Substitutions at the interface of a nanobody and a GRAM domain-containing protein

The starting design was a 124-residue nanobody that lay across strands and loops of its target, a bacterial GRAM domain-containing protein. All structures and binding effects described here were computed, and only experiment could confirm them.

Target sequence: MIHLTHGEDILKEGVANLQKSVETVGGKLYLTNQRLVFRAHALNVQGGVTEIPLAQVCKLTKCWTKLFGVIPLYPNSLAISTHDNAVFRFVLFGRDSWRAAIAERIGTRA

Starting nanobody: EVQLVESGGGLVQPGGSLRLSCAASGFTGVFLASSWVRQAPGKGLEWIGRIDNRGNTNYNPSLESLVTISRDNSKNTLYLQMNSLRAEDTATYYCARLTLTRDYGGYYLFMIVWGQGTTVTVSS

A model of the two together, with the target as the first chain:
Amino acid sequence: MIHLTHGEDILKEGVANLQKSVETVGGKLYLTNQRLVFRAHALNVQGGVTEIPLAQVCKLTKCWTKLFGVIPLYPNSLAISTHDNAVFRFVLFGRDSWRAAIAERIGTRA
Amino acid sequence: EVQLVESGGGLVQPGGSLRLSCAASGFTGVFLASSWVRQAPGKGLEWIGRIDNRGNTNYNPSLESLVTISRDNSKNTLYLQMNSLRAEDTATYYCARLTLTRDYGGYYLFMIVWGQGTTVTVSS
């Protein structure tokens, strides 16, 4: 579970893997009315929370899960781009549902 | 631990054909998709094609007429058939796979695995 602030509600949650480079980190992705939160579930990972305020999200791109960023494997990733040029790639079940839910909260019609 | 081992490489004459294999061991999950990739000496990685868990294939358009990817699920083995080989097809050939498995805690994990490669040399 994640710690919610006053007035914050969880709108969607599910199993997700965060991909950085060639490694994937298993965990859960939460969408609230304020932010996206990824919480890694490995017991030995202490810095396993990644937060993306919805106000920082500028682009949602469906993409392929790739090896070394260039070798396409399977079309089940969602890339979340932020205004500070960070990109968070999540490997997901039901990525169309996730994209739609996030887009609704940030006011972007995809 | 999941291991992928490519085999079937070697020396072949121009115009020849060769079938490469990629065998998986130590695997208890599901392969969602598999790709073949090659690296010629002094060059970057070149994607050859992929096959998914339903049997759908996609190929690099520049290689589509020369290659066929298939699999034998009963043996957990991926194949690359190559025809009309030329010197430019000399490379190390790798298989890569996306798997869906479970980590120690029982949670779903999408894992990328790739092998050490098999070398094909096309020369007279």

Residues are numbered sequentially along each chain, not by an antibody scheme. The binder's third complementarity-determining loop, CDR3, reached from target His41 across Phe93 to Leu67 and Leu73. CDR1 rested on target Tyr74, CDR2 met Trp64, and framework residues covered Phe68, Ile71 and Pro72. Each round altered the best design so far, called the parent sequence, and was judged against it.

The first round tested F110R. Binder Phe110, in CDR3, lay against target Asn17, Val91, Leu92 and Phe93, and its backbone hydrogen-bonded to Asn17 and Thr24. The predicted outcome was a large loss of affinity. No reliable binding arrangement emerged, probably because a flexible, charged arginine was a poor replacement for a ring on this mostly nonpolar patch.

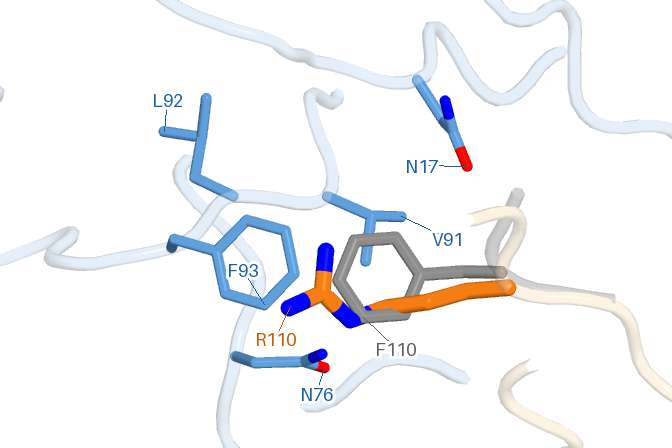
F110R laid onto the parent's pose near target Asn17, Val91, Leu92 and Phe93, with the old side chain gray, the new one orange and target residues blue. In every panel, a dashed line is a polar contact in that particular model; the discussion ignores those that don't recur across predictions.

The second round made Y107L, replacing a CDR3 tyrosine that leaned on target His41. The substitution was predicted to compromise affinity. Leucine still touched His41, and binder Ala33 gained a contact with target Leu73, so the contacts did not explain the loss. The tyrosine's polar hydroxyl may have suited this site.

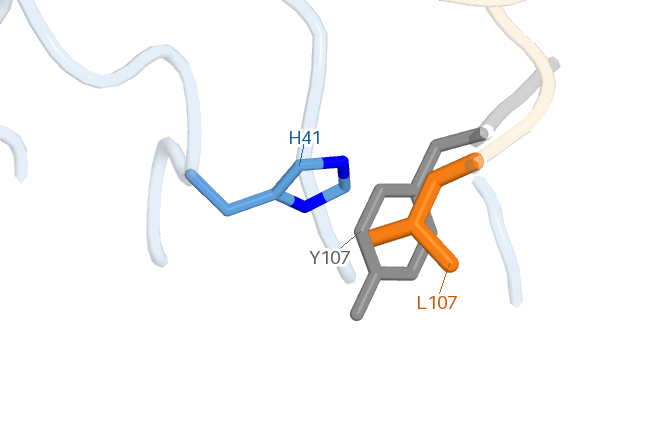
Y107L beside target His41.

In the third round, R50I replaced a CDR2 arginine that lay along target Trp64 and hydrogen-bonded to the backbone of Leu73. Swapping in isoleucine was expected to leave a far weaker binder. The variant could not be placed with confidence; a short, branched side chain presumably lacked both the reach and the polar tip of arginine.

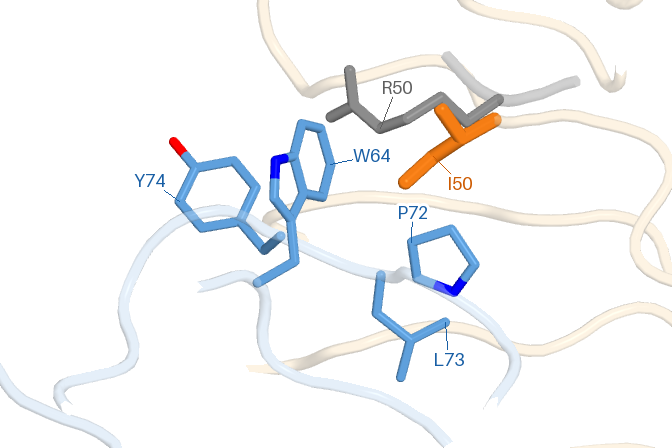
R50I with target Trp64, Pro72, Leu73 and Tyr74.

The fourth round combined Y108E+F110W in CDR3. Binder Tyr108 had covered target Val15 and Phe93, adjoining the patch under Phe110. This sequence was computed to bind much more loosely, and its placement was uncertain. A carboxylate beside nonpolar residues or an oversized indole ring could each have been responsible.

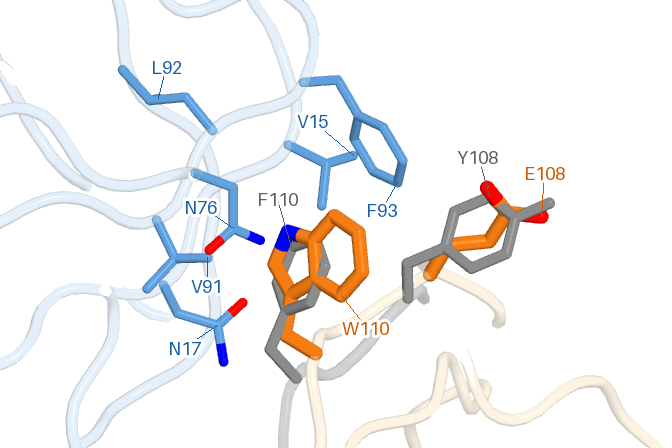
Y108E+F110W near target Val15, Asn17, Val91 and Phe93.

The fifth round introduced L98Y+I112V, also in CDR3. Binder Leu98 had contacted target Thr65, Leu73 and Tyr74, while binder Ile112 met Leu67 and Leu73. In the prediction, the pair appeared to compromise binding severely. No dependable complex resulted. Tyrosine may have crowded the site or valine may have left a gap, but this round could not separate the two.

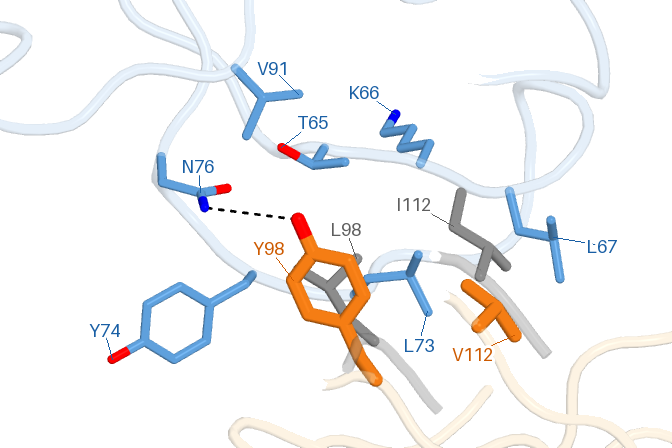
L98Y+I112V among target Thr65, Leu67, Leu73 and Tyr74.

The sixth round tried A96F+Y107T. Binder Ala96, at the base of CDR3, only grazed target Leu67 and Leu73, and Tyr107 rested on target His41. The variant's predicted affinity sank far below that of the parent sequence, with no clear binding geometry. There may have been too little room for a phenyl ring at position 96, although the threonine could also have contributed.

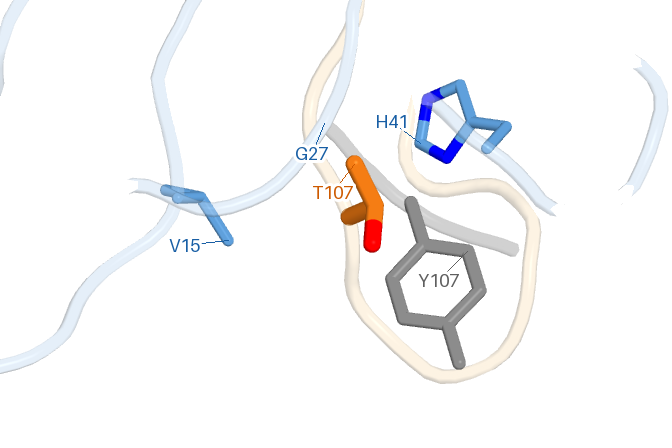
Y107T with target Val15, Gly27 and His41.

The seventh round, A96L+D103T, changed the same lightly engaged alanine together with CDR3 Asp103, a hydrogen-bond partner of target His41. The prediction was a steep fall in affinity. Without a trustworthy structure, crowding by leucine and loss of the aspartate's carboxylate remained equally plausible causes.

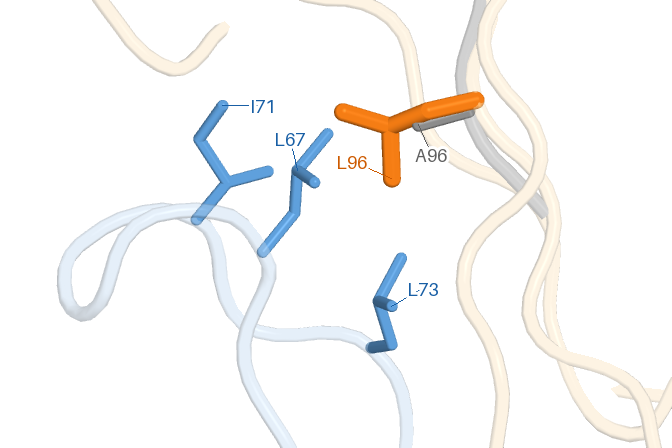
A96L laid onto the parent's pose beside target Leu67, Ile71 and Leu73.

The eighth round made A96I+Y107F, again altering the alanine near target Leu67 and Leu73 and the tyrosine on target His41. These substitutions reduced the computed affinity, though less drastically than the previous two pairs. Ile96 pressed against target Leu67 and Ile71, and Phe107 kept the His41 contact. The added packing brought no net benefit, perhaps because of strain at position 96 or the missing hydroxyl at 107. The starting design remained the parent sequence.

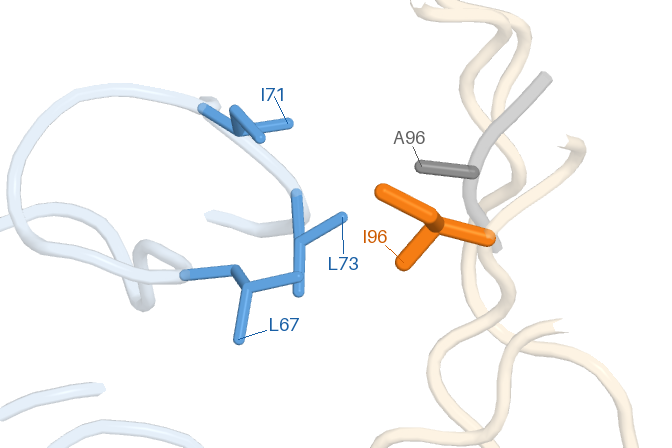
A96I with target Leu67, Ile71 and Leu73.

The ninth round tested A33G+N53D. Binder Ala33, in CDR1, sat against target Tyr74, which Asn53 of CDR2 only brushed. The exchange was predicted to make a stronger binder, and both substitutions were carried forward. Asp53 now lay against Tyr74 and hydrogen-bonded to it, while Gly33 kept only faint contact with target Leu73 and Tyr74. Binder Arg50 lost its bond to the Leu73 backbone.

A carboxylate is a good acceptor for a tyrosine hydroxyl, and removing the alanine methyl may have let the ring settle toward it. Neither substitution was tested alone, so the gain belonged to the pair.

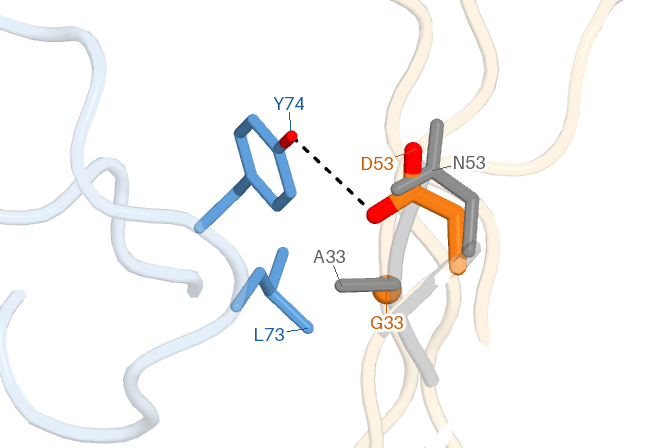
A33G+N53D beside target Leu73 and Tyr74.

The tenth round made D103S. In the new parent sequence, binder Asp103 only skimmed target His41. The sequence containing serine was modelled as binding more loosely. Ser103 had no lasting contact with the target, suggesting that even a lightly engaged carboxylate helped, either by attracting the histidine or by shaping the loop.

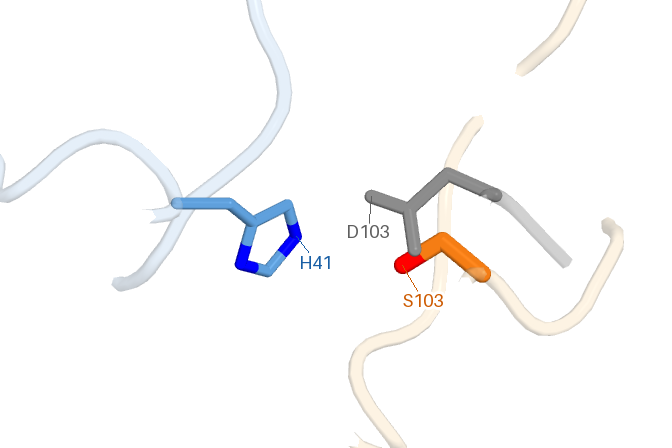
D103S near target His41.

The eleventh round tested L98Y alone, at the leucine nestled among target Thr65, Leu73 and Tyr74. By calculation, it appeared to impair binding greatly, and no convincing complex was found. The site probably could not accommodate a long, rigid phenol. L98Y could therefore have accounted for the fifth round's result by itself, leaving the effect of I112V unknown.

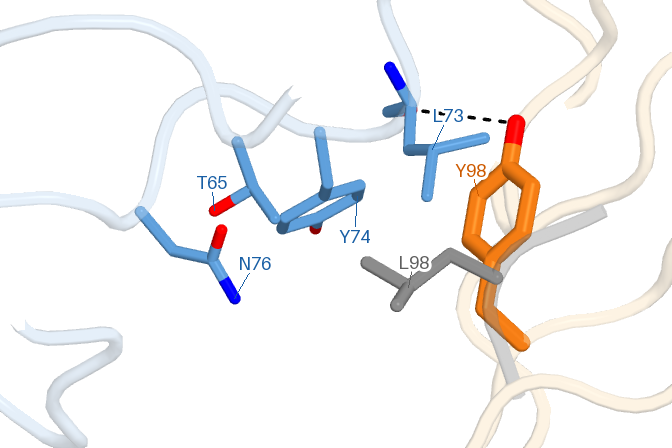
L98Y among target Thr65, Leu73, Tyr74 and Asn76.

In the twelfth round, I112N replaced the binder isoleucine that touched target Leu67 and Leu73. The expected affinity fell well below that of the parent sequence, a large loss that left the binding mode unresolved. An amide placed between two leucines would likely give up its bonds to water without finding new partners.

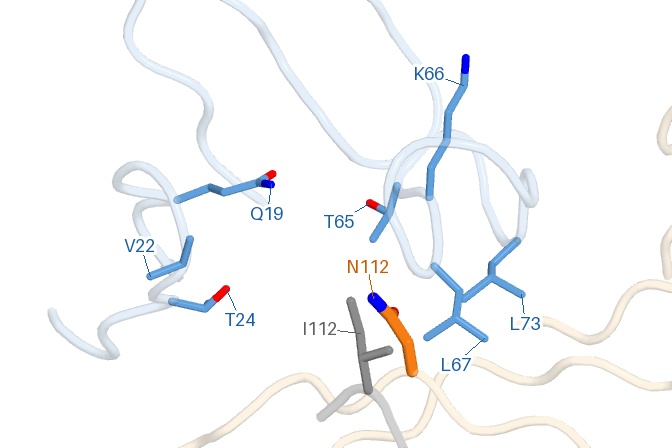
I112N with target Val22, Thr65, Leu67 and Leu73.

The thirteenth round made I112L, at the same contact with target Leu67 and Leu73. This substitution boosted predicted affinity and joined A33G+N53D in the parent sequence. Leu112 kept both contacts and added target Thr65, and binder Arg50 regained its hydrogen bond to the Leu73 backbone. Together with the asparagine result, this suggested that the site needed a nonpolar side chain and was better filled by one that branched farther from the backbone.

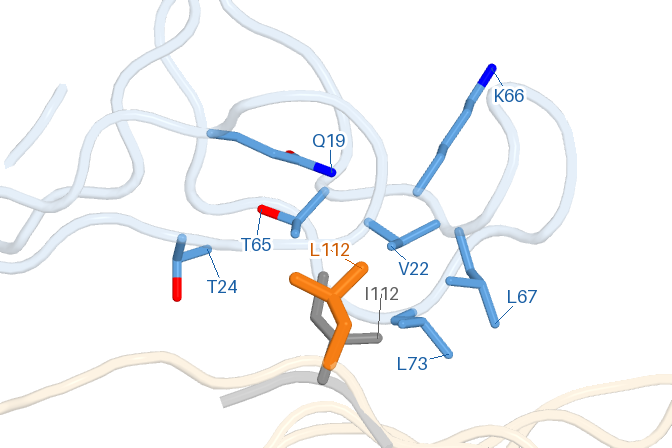
I112L with target Val22, Thr65, Leu67 and Leu73.

The fourteenth round applied Y107D to the tyrosine resting on target His41. Introducing aspartate was expected to leave a weaker binder. Asp107 scarcely reached His41, binder Phe110 lost its backbone bond to target Thr24, and binder Trp114 lost a contact with target Val22. A short, charged side chain here may have shifted CDR3, with effects well beyond the substituted position.

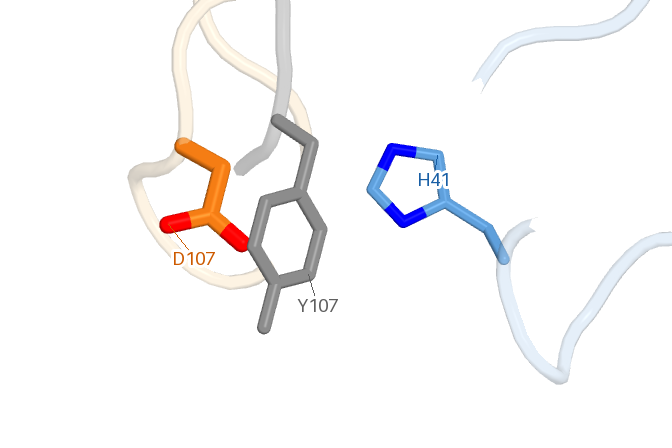
Y107D beside target His41.

The fifteenth round tested D103G. In this parent sequence, binder Asp103 was once more hydrogen-bonded to target His41. The glycine-containing sequence was predicted to bind far more loosely. Like serine, glycine made no stable contact with the target. Its larger penalty may have reflected added loop flexibility, or the loss of a bond that the earlier parent had lacked.

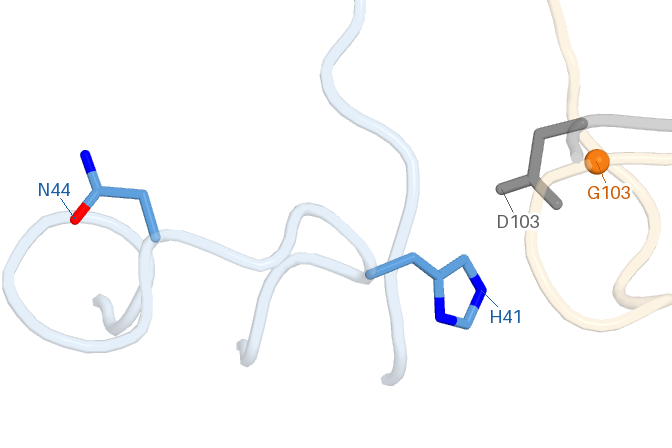
D103G near target His41 and Asn44.

The sixteenth round made F31I in CDR1, where binder Phe31 had no persistent contact with the target. In the model, the change appeared roughly neutral, and it was not kept. Ile31 also stayed clear of the target, which probably explained the tolerance. Binder Leu112 lost its contact with target Thr65 at no evident cost, so that contact alone was unlikely to explain the benefit of I112L.

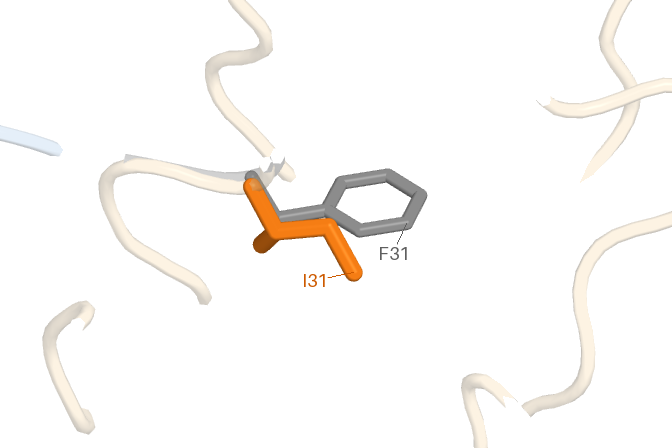
F31I, with no target residue close enough to be drawn.

The seventeenth round introduced Y107N at the tyrosine lying against target His41. The variant's predicted affinity stayed about level with that of the parent sequence, which was retained. Asn107 preserved the His41 contact, so an aromatic ring seemed dispensable. Since leucine and aspartate had both fared worse, the position probably preferred an uncharged side chain with a polar group.

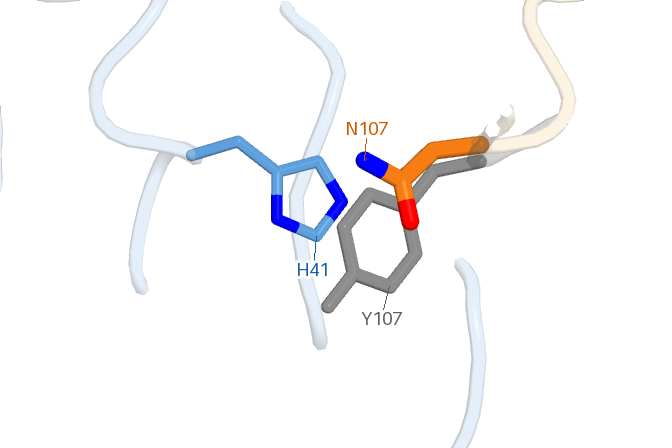
Y107N beside target His41.

The best design overall carried A33G+N53D+I112L. It was predicted to bind far better than the starting nanobody, and its interface was modelled with confidence.

Final nanobody: EVQLVESGGGLVQPGGSLRLSCAASGFTGVFLGSSWVRQAPGKGLEWIGRIDDRGNTNYNPSLESLVTISRDNSKNTLYLQMNSLRAEDTATYYCARLTLTRDYGGYYLFMLVWGQGTTVTVSS

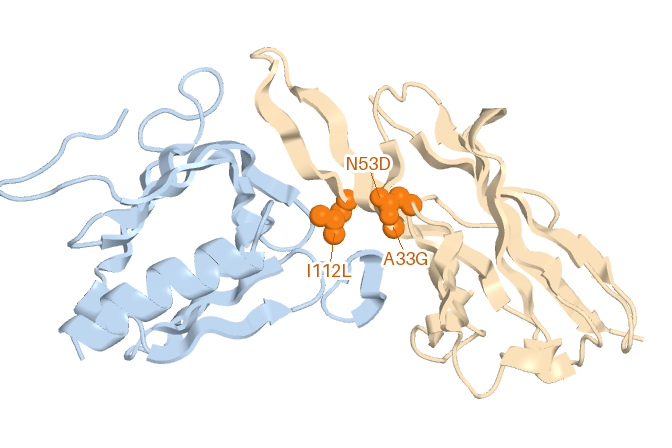
The whole final complex, with the target pale blue, the binder pale orange and the side chains that differ from the start shown as orange spheres.

The predictions favored a binder that covered two largely nonpolar patches of the target with closely fitted side chains. Around target Thr65, Leu67 and Leu73, they favored leucine at binder positions 98 and 112, with framework Val37, Trp47 and Trp114 covering the adjoining surface. On target Val91, Leu92 and Phe93, they favored keeping binder Phe110, flanked by Leu100 and Tyr108. Polar residues completed the interface: Arg50 reaching target Trp64 and the Leu73 backbone, Asp53 together with Gly33 at target Tyr74, and Asp103 with a neutral polar residue at 107, tyrosine or asparagine, beside target His41.

The changes to avoid, by the same predictions, were arginine at 110, a polar amide at 112, a bulky ring at 98, shortening Arg50 to isoleucine, removing the carboxylate at 103, and leucine or an acid at 107. Larger residues at 96 and the Y108E+F110W combination were also disfavored, although those changes were seen only in pairs.